# Side-chain replacements in a nanobody against a Calditrichota PqqD family protein

The target is a PqqD family protein from Calditrichota, and the sequence studied may be one domain of it. The site combines a largely hydrophobic helical surface with an adjoining strand and nearby loops. The binder is a 126-residue nanobody, and both chains are numbered sequentially. All structures and binding effects described here are computed, and none has been measured.

Target sequence: MAATHEQRGRSFLAQRPQWNRKWEKGENGLTVILVPKFGNHLLGRWLMARLRNPYYRLRLDEIGSFVWEHCSGDLSVQEIGARLGQRFGDTVEPVYERLDLFLRSLERSKSIVWR

Starting nanobody: QVQLVESGGGSVQAGGSLRLSCAASGNTSSIRTFGWFRQAPGKEREGVAALFTVFGIIYYADSVKGRFTVSLDNAKNTVYLQMNSLKPEDTALYYCAARAKLGNPFSQEEEEYDYWGQGTQVTVSA

The two are predicted to dock like this:
Amino acid sequence: MAATHEQRGRSFLAQRPQWNRKWEKGENGLTVILVPKFGNHLLGRWLMARLRNPYYRLRLDEIGSFVWEHCSGDLSVQEIGARLGQRFGDTVEPVYERLDLFLRSLERSKSIVWR
Amino acid sequence: QVQLVESGGGSVQAGGSLRLSCAASGNTSSIRTFGWFRQAPGKEREGVAALFTVFGIIYYADSVKGRFTVSLDNAKNTVYLQMNSLKPEDTALYYCAARAKLGNPFSQEEEEYDYWGQGTQVTVSA
Repeated sequence: MAATHEQRGRSFLAQRPQWNRKWEKGENGLTVILVPKFGNHLLGRWLMARLRNPYYRLRLDEIGSFVWEHCSGDLSVQEIGARLGQRFGDTVEPVYERLDLFLRSLERSKSIVWR
Repeated sequence: QVQLVESGGGSVQAGGSLRLSCAASGNTSSIRTFGWFRQAPGKEREGVAALFTVFGIIYYADSVKGRFTVSLDNAKNTVYLQMNSLKPEDTALYYCAARAKLGNPFSQEEEEYDYWGQGTQVTVSA
């Protein structure tokens, strides 16, 4: 999705994170994000099809996995933060500062995009 | 500034276990990522594991996954590397590294890490 000039002024809390990578449940039931080792161009896709381990695996803890499960694109950051606070209480405080850092780290790995 | 001190290295037989510790001091609240690296004799230093601190995101190199576990004790500002099922090829000088900048959580690039410990030797005999 291409960003517009109107989207530049949107509040972080109103943005809606959306999955941009495949993921699976690990052996502990928590999320493992699969990040391709090569790009999606022709050579990269050919290499990905041939490698035994074509993905970097990002293993999320319980709190991170909960955030990930809510990144369908249907919920704003504000709504996700409210659910985090309700589920985990004070252990996630300060929740919106930590969400900002966490979601931006996922964005840098292209694990999410903004809707 | 951040200072990192590794400990827990030593000699062990193949199949054994060791636990490395990395105590962080100074401006530790600024740390966003801890990394473990290792350098075998005659080889370039390579990334082994990384841990993003805000909500946990953990990455392991393929050569150690399933055998090594990284963890963080926030109260002690100490990151650990539990190494199980050790092999002779795990013999190396192990370094703790830290980065204060936000970055790609799976990055194994040394250049992204601002702070480095002096290293602790791990020797695994056959």

The nanobody meets the site mainly through its CDR2 and CDR3 loops. Each variant is made from the running best, initially the starting design, and compared with it. Replacements always refer to the binder.

## 1. I57Q + I58D

In CDR2, Ile57 rests against the target's Leu58, Leu60 and Phe102, while Ile58 forms a backbone hydrogen bond with target Arg59. The predicted effect is strongly negative, and no reliable binding arrangement emerges. Glutamine probably suits the hydrophobic patch poorly, and aspartate may disfavor the extended backbone needed for strand pairing, but their contributions cannot be separated.

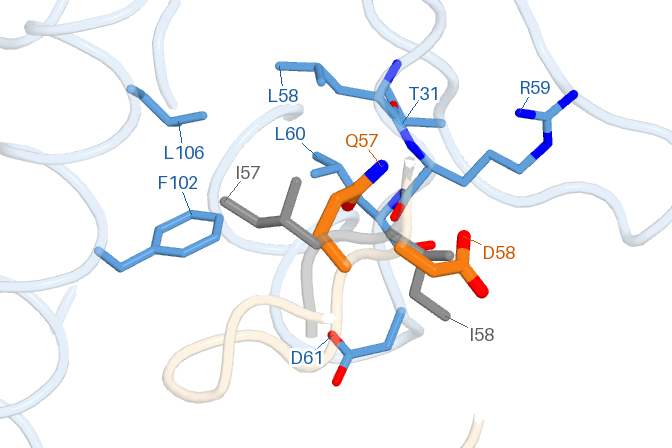
I57Q + I58D laid onto the earlier pose near target Leu58, Arg59, Leu60 and Phe102, with old side chains gray, new ones orange and target residues blue. These views use one predicted model apiece and draw its polar contacts as dashes; the discussion ignores those that don't recur across predictions.

## 2. F55L

Phe55 of CDR2 occupies a pocket lined by the target's Ile63, Val67, Leu84, Arg98, Leu99 and Phe102. Leucine has a strongly negative predicted effect, leaving the nanobody without a dependable placement. Hydrophobicity alone seems insufficient here, perhaps because the smaller, branched side chain cannot fill the space as a ring does.

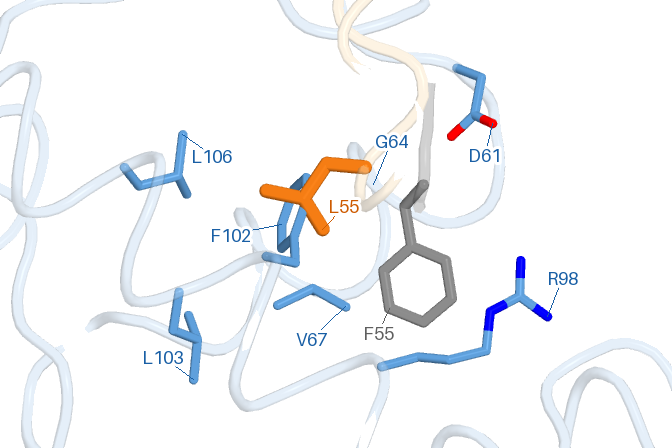
F55L laid onto the earlier pose, near target Val67, Arg98 and Phe102.

## 3. F55K

Lysine now replaces the ring that sits among the target's Ile63, Val67 and Leu99. The predicted effect is again strongly negative, and the modelled complex is too uncertain to interpret. Burying a charge among nonpolar residues, close to target Arg98, would probably add to the cost of losing the ring.

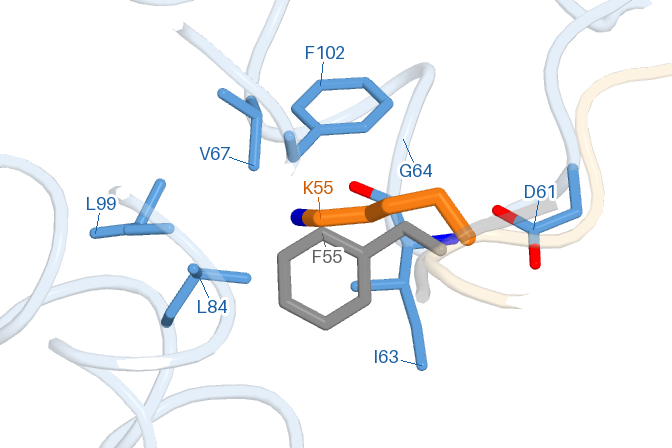
F55K laid onto the earlier pose, near target Ile63, Val67, Leu99 and Phe102.

## 4. G56D

Gly56 of CDR2 hydrogen-bonds through its backbone to the target's Asp61. With aspartate, the predicted effect is strongly negative and no credible pose is found. A likely cause is repulsion, since the new carboxylate would lie near target Asp61 and Glu62.

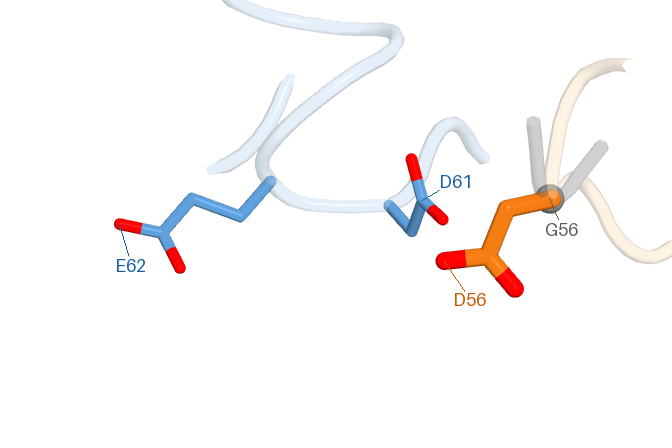
G56D laid onto the earlier pose, beside target Asp61 and Glu62.

## 5. F55W + F106Y

Phe55 fills the helical pocket, while Phe106 of CDR3 lies against the target's Val35, Tyr56, Leu58 and Ser109. The predicted effect is neutral, so the starting design remains the running best.

Trp55 keeps the pocket contacts and also reaches target Val92, and Tyr106 retains its predecessor's partners. Elsewhere, binder Phe52 gains contact with target Leu101, while binder Val54 loses its backbone hydrogen bond to target Arg98. Both sites appear to accept another aromatic ring, although opposing effects could be cancelling.

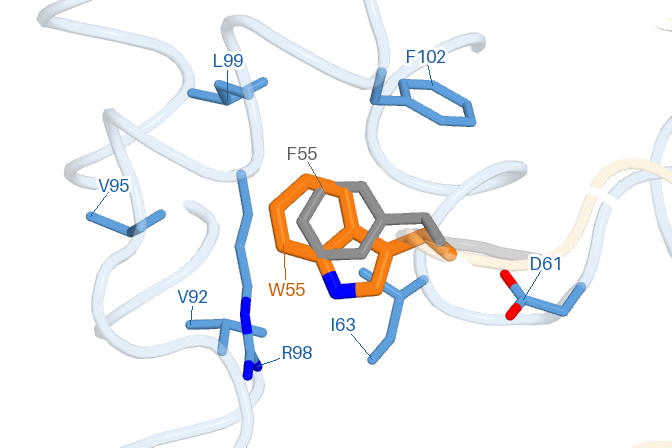
F55W among target Ile63, Val92, Arg98, Leu99 and Phe102.

## 6. F55E

Glutamate replaces Phe55, whose pocket has target Arg98 along one side. A strongly negative predicted effect follows, with no trustworthy model of the complex. Any attraction to the arginine apparently cannot repay burying a carboxylate. Among the side chains tried at position 55, only aromatic ones sustain the predicted interface.

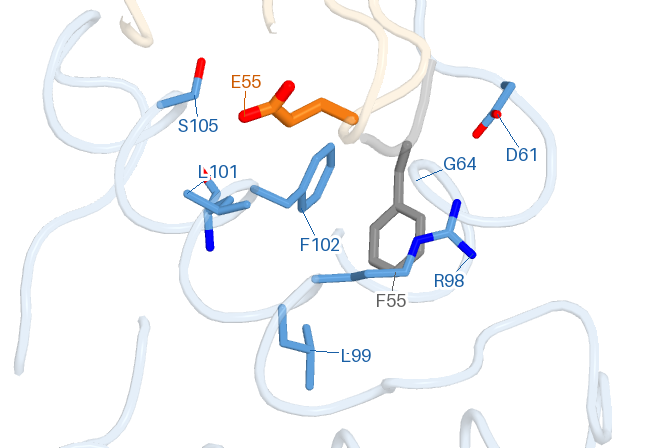
F55E laid onto the earlier pose, near target Arg98, Leu99 and Phe102.

## 7. L102V

Leu102 of CDR3 leans on the target's helix at Leu101, Arg104 and Arg108. The predicted effect of valine is positive, and this variant becomes the running best.

Val102 contacts target Arg104 and Ser105. In CDR2, Phe52 now reaches target Leu101 and Phe55 reaches target Val92, although the backbones of Val54 and Gly56 lose hydrogen bonds to target Arg98 and Asp61, respectively. The shorter side chain may let the nanobody settle more comfortably against the helix.

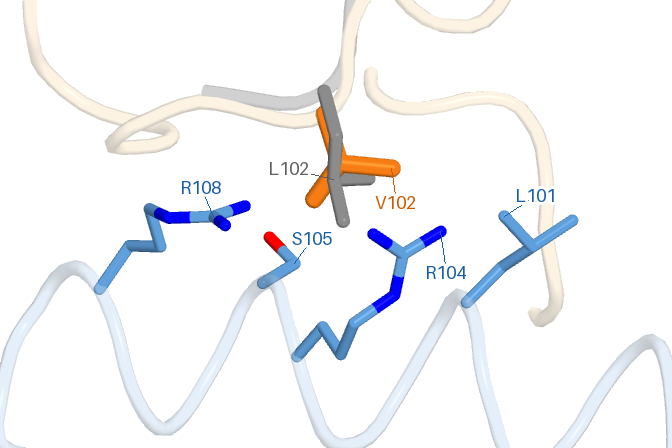
L102V beside target Leu101, Arg104, Ser105 and Arg108.

## 8. F52Y + G103P

Phe52 of CDR2 touches the target's Leu101, Phe102 and Ser105, whereas Gly103 of CDR3 only grazes target Ser105 and Arg108. Together, the replacements have a strongly negative predicted effect.

Tyr52 hydrogen-bonds to the backbone of target Leu101 but leaves target Phe102, and the Pro103 backbone bonds to target Arg108. Binder Val102 loses its helix contacts, and binder Ile57 parts from target Leu58. The added hydroxyl, the stiffer loop or both may disturb packing that the new hydrogen bonds cannot replace.

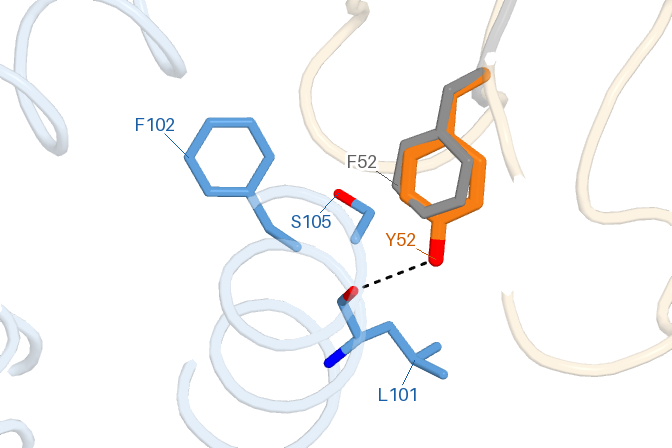
F52Y beside target Leu101, Phe102 and Ser105.

## 9. G56N

Asparagine replaces Gly56, which pairs backbone to backbone with target Asp61. The predicted effect is neutral, and the replacement is not retained.

Asn56 preserves the pairing and adds further contact with Asp61, including another hydrogen bond from its backbone. Binder Asn104 engages target Arg108, while Phe55 loses target Val67. Since asparagine resembles aspartate in shape, the contrast with G56D points to charge as that variant's problem.

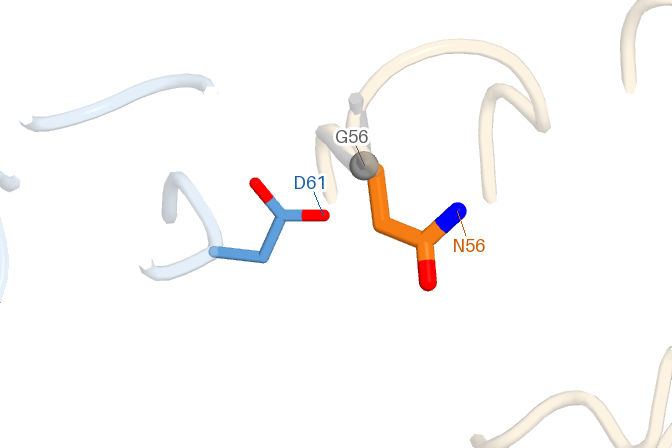
G56N beside target Asp61.

## 10. I57W + V102L

Ile57 covers the target's Leu58, Leu60 and Phe102, and binder Val102, here reverted to leucine, touches target Arg104 and Ser105. For this pair, the predicted effect is strongly negative.

Trp57 keeps only Leu58 of those partners and hydrogen-bonds to target Ser105, while Leu102 regains target Arg108. Binder Phe55 withdraws from target Val67, Leu84 and Val92. The bulky indole may lever CDR2 partly out of the pocket, though the reversion also undoes an earlier gain and may share the cost.

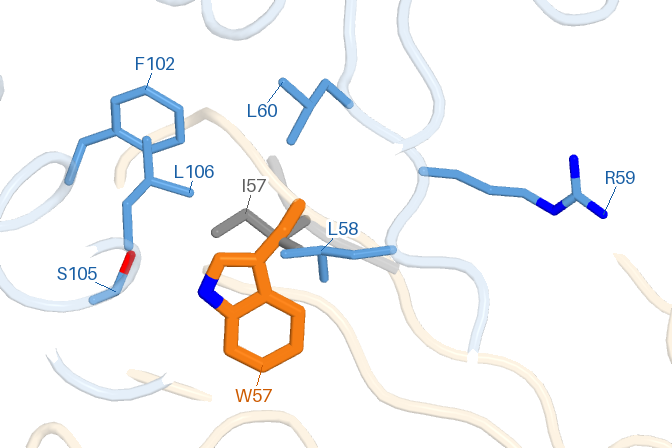
I57W among target Leu58, Leu60, Phe102 and Ser105.

## 11. G103E + P105Y

In CDR3, Gly103 brushes the target's Ser105 and Arg108, and Pro105 sits against target Leu58 and Ser109. The predicted effect is negative.

Glu103 finds no stable partner, despite the nearby arginines. Tyr105 lies along target Leu101, Arg104, Ser105 and Arg108, while binder Val102 loses its hold on that helix and Phe52 leaves target Ser105. The loop seems to rearrange, and several added backbone hydrogen bonds do not compensate. Neither replacement is tested alone.

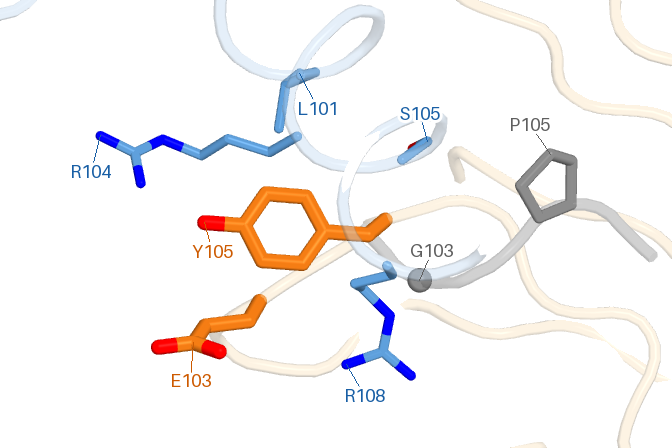
G103E + P105Y near target Leu101, Arg104, Ser105 and Arg108, with the earlier binder laid onto the new pose.

## 12. G56F

Phenylalanine takes the place of Gly56, the backbone partner of target Asp61. Its predicted effect is neutral, leaving the running best unchanged.

Phe56 maintains the pairing and rests against Asp61, and binder Lys65 gains a hydrogen bond to target Asn53. Position 56 apparently has room for a large uncharged side chain, but bulk alone brings no predicted advantage.

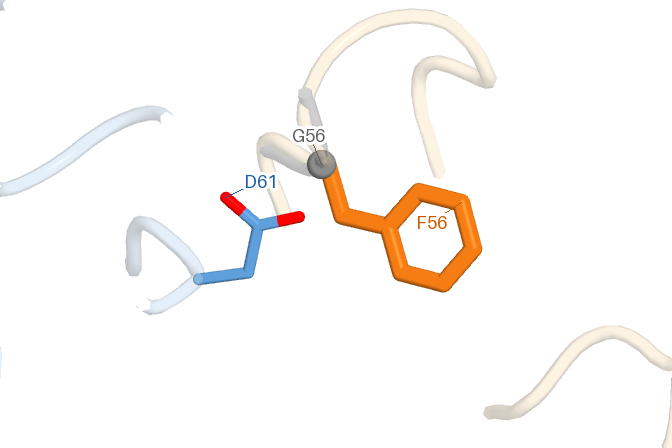
G56F beside target Asp61.

## 13. Y59K

Tyr59 of CDR2 lies against the target's Tyr56. Lysine here has a negative predicted effect.

Lys59 still touches Tyr56, but CDR3 loosens: Val102, Asn104 and Pro105 lose target Arg104, Ser109 and Leu58, respectively, although Pro105 picks up target Ser105. A flexible, charged chain probably offers poorer packing than a ring and may give the neighboring loop less support.

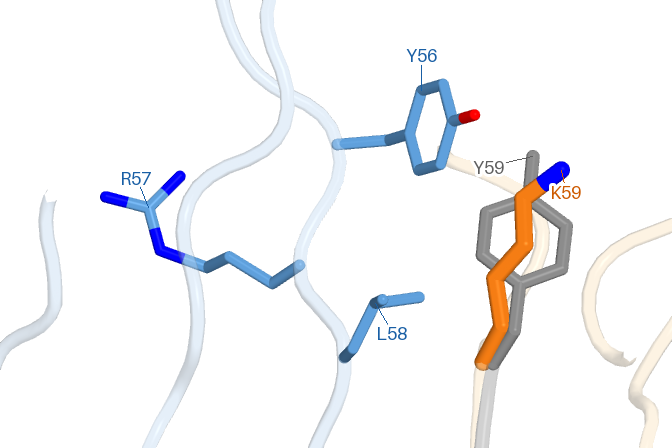
Y59K near target Tyr56, Arg57 and Leu58.

## 14. G56T + F106H

Gly56 pairs with the backbone of target Asp61, and binder Phe106 contacts the target's Val35, Tyr56, Leu58 and Ser109. The predicted effect is positive, and both replacements join Val102 in the running best.

Thr56 keeps the pairing and adds a side-chain hydrogen bond to Asp61, a natural partner for a hydroxyl. His106 retains Val35, Tyr56 and Leu58 but releases Ser109. Binder Asn104 bonds to the backbone of target Arg108, although this also occurred with the neutral G56N. The threonine bond is a plausible contributor, but neither replacement can be credited alone.

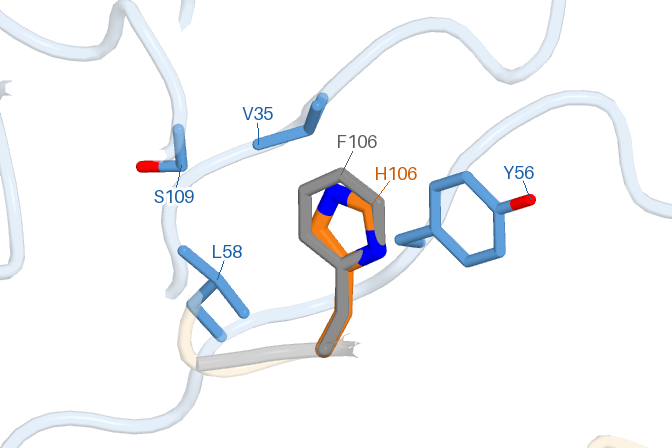
F106H among target Val35, Tyr56, Leu58 and Ser109.

## 15. N104T + P105T

Asn104 touches the target's Arg108 and Ser109 and bonds to the Arg108 backbone, while Pro105 contacts target Leu58 and Ser109. The predicted effect is neutral, so the pair is not carried forward.

Thr104 keeps both neighbors without the hydrogen bond, and Thr105 only skims the target. The backbones of binder Val102 and Gly103 gain bonds to target Arg108 and Ser105, respectively. Meanwhile, Thr56 loses its side-chain bond and His106 loses target Val35. These gains and losses may roughly balance.

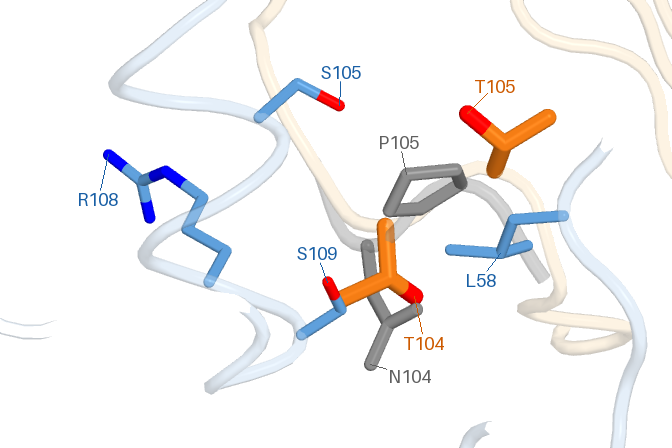
N104T + P105T near target Leu58, Ser105, Arg108 and Ser109.

## 16. V54L + P105F

Val54 of CDR2 rests on the target's Arg98 and Leu101, and binder Pro105 sits against target Leu58 and Ser109. The predicted effect is strongly negative, and the nanobody can no longer be placed with confidence. Either larger side chain could crowd the interface. The result echoes the variant containing P105Y, but neither isolates position 105.

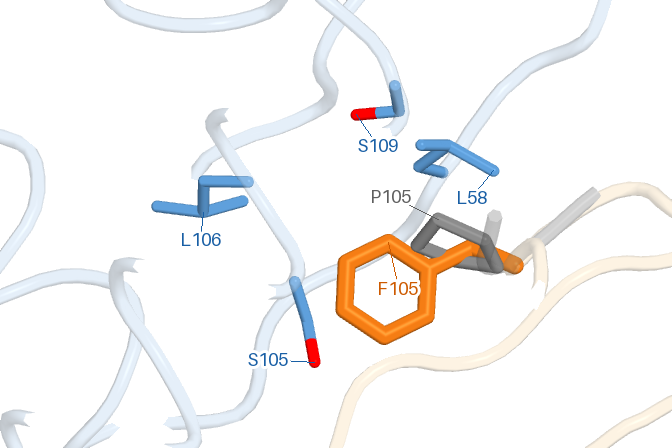
P105F near target Leu58, Ser105, Leu106 and Ser109.

## What the target favors

The best design overall is variant 14, which carries G56T + L102V + F106H. Its modelled interface is confident, and its predicted binding is much better than that of the starting design.

Final nanobody: QVQLVESGGGSVQAGGSLRLSCAASGNTSSIRTFGWFRQAPGKEREGVAALFTVFTIIYYADSVKGRFTVSLDNAKNTVYLQMNSLKPEDTALYYCAARAKVGNPHSQEEEEYDYWGQGTQVTVSA

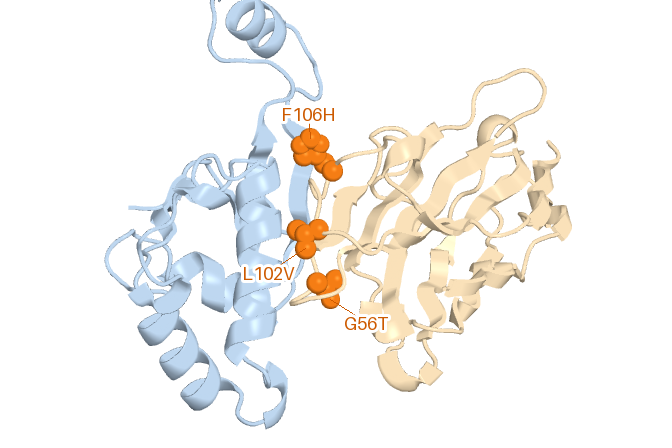
The final complex, with the target pale blue, the binder pale orange and side chains that differ from the start shown as orange spheres.

The predictions favor an interface anchored by CDR2. Binder position 55 needs an aromatic ring for the helical pocket, where leucine and either charge fare badly. Phe52, Val54 and Ile57 supply the surrounding hydrophobic contact, and Tyr59 is preferred to lysine against target Tyr56. The backbones of binder positions 56 and 58 pair with target Asp61 and Arg59. Position 56 accepts varied uncharged side chains, with threonine in the best design, but aspartate should be avoided.

In CDR3, the predictions favor valine over leucine at 102 and accommodate phenylalanine, tyrosine or histidine at 106. Glycine at 103 and a compact residue at 105 are the safer choices, as is avoiding extra bulk at 52, 54 and 57, although that evidence comes from paired replacements. Throughout, added hydrogen bonds do not rescue predicted binding when the packing against the target's helices is disturbed.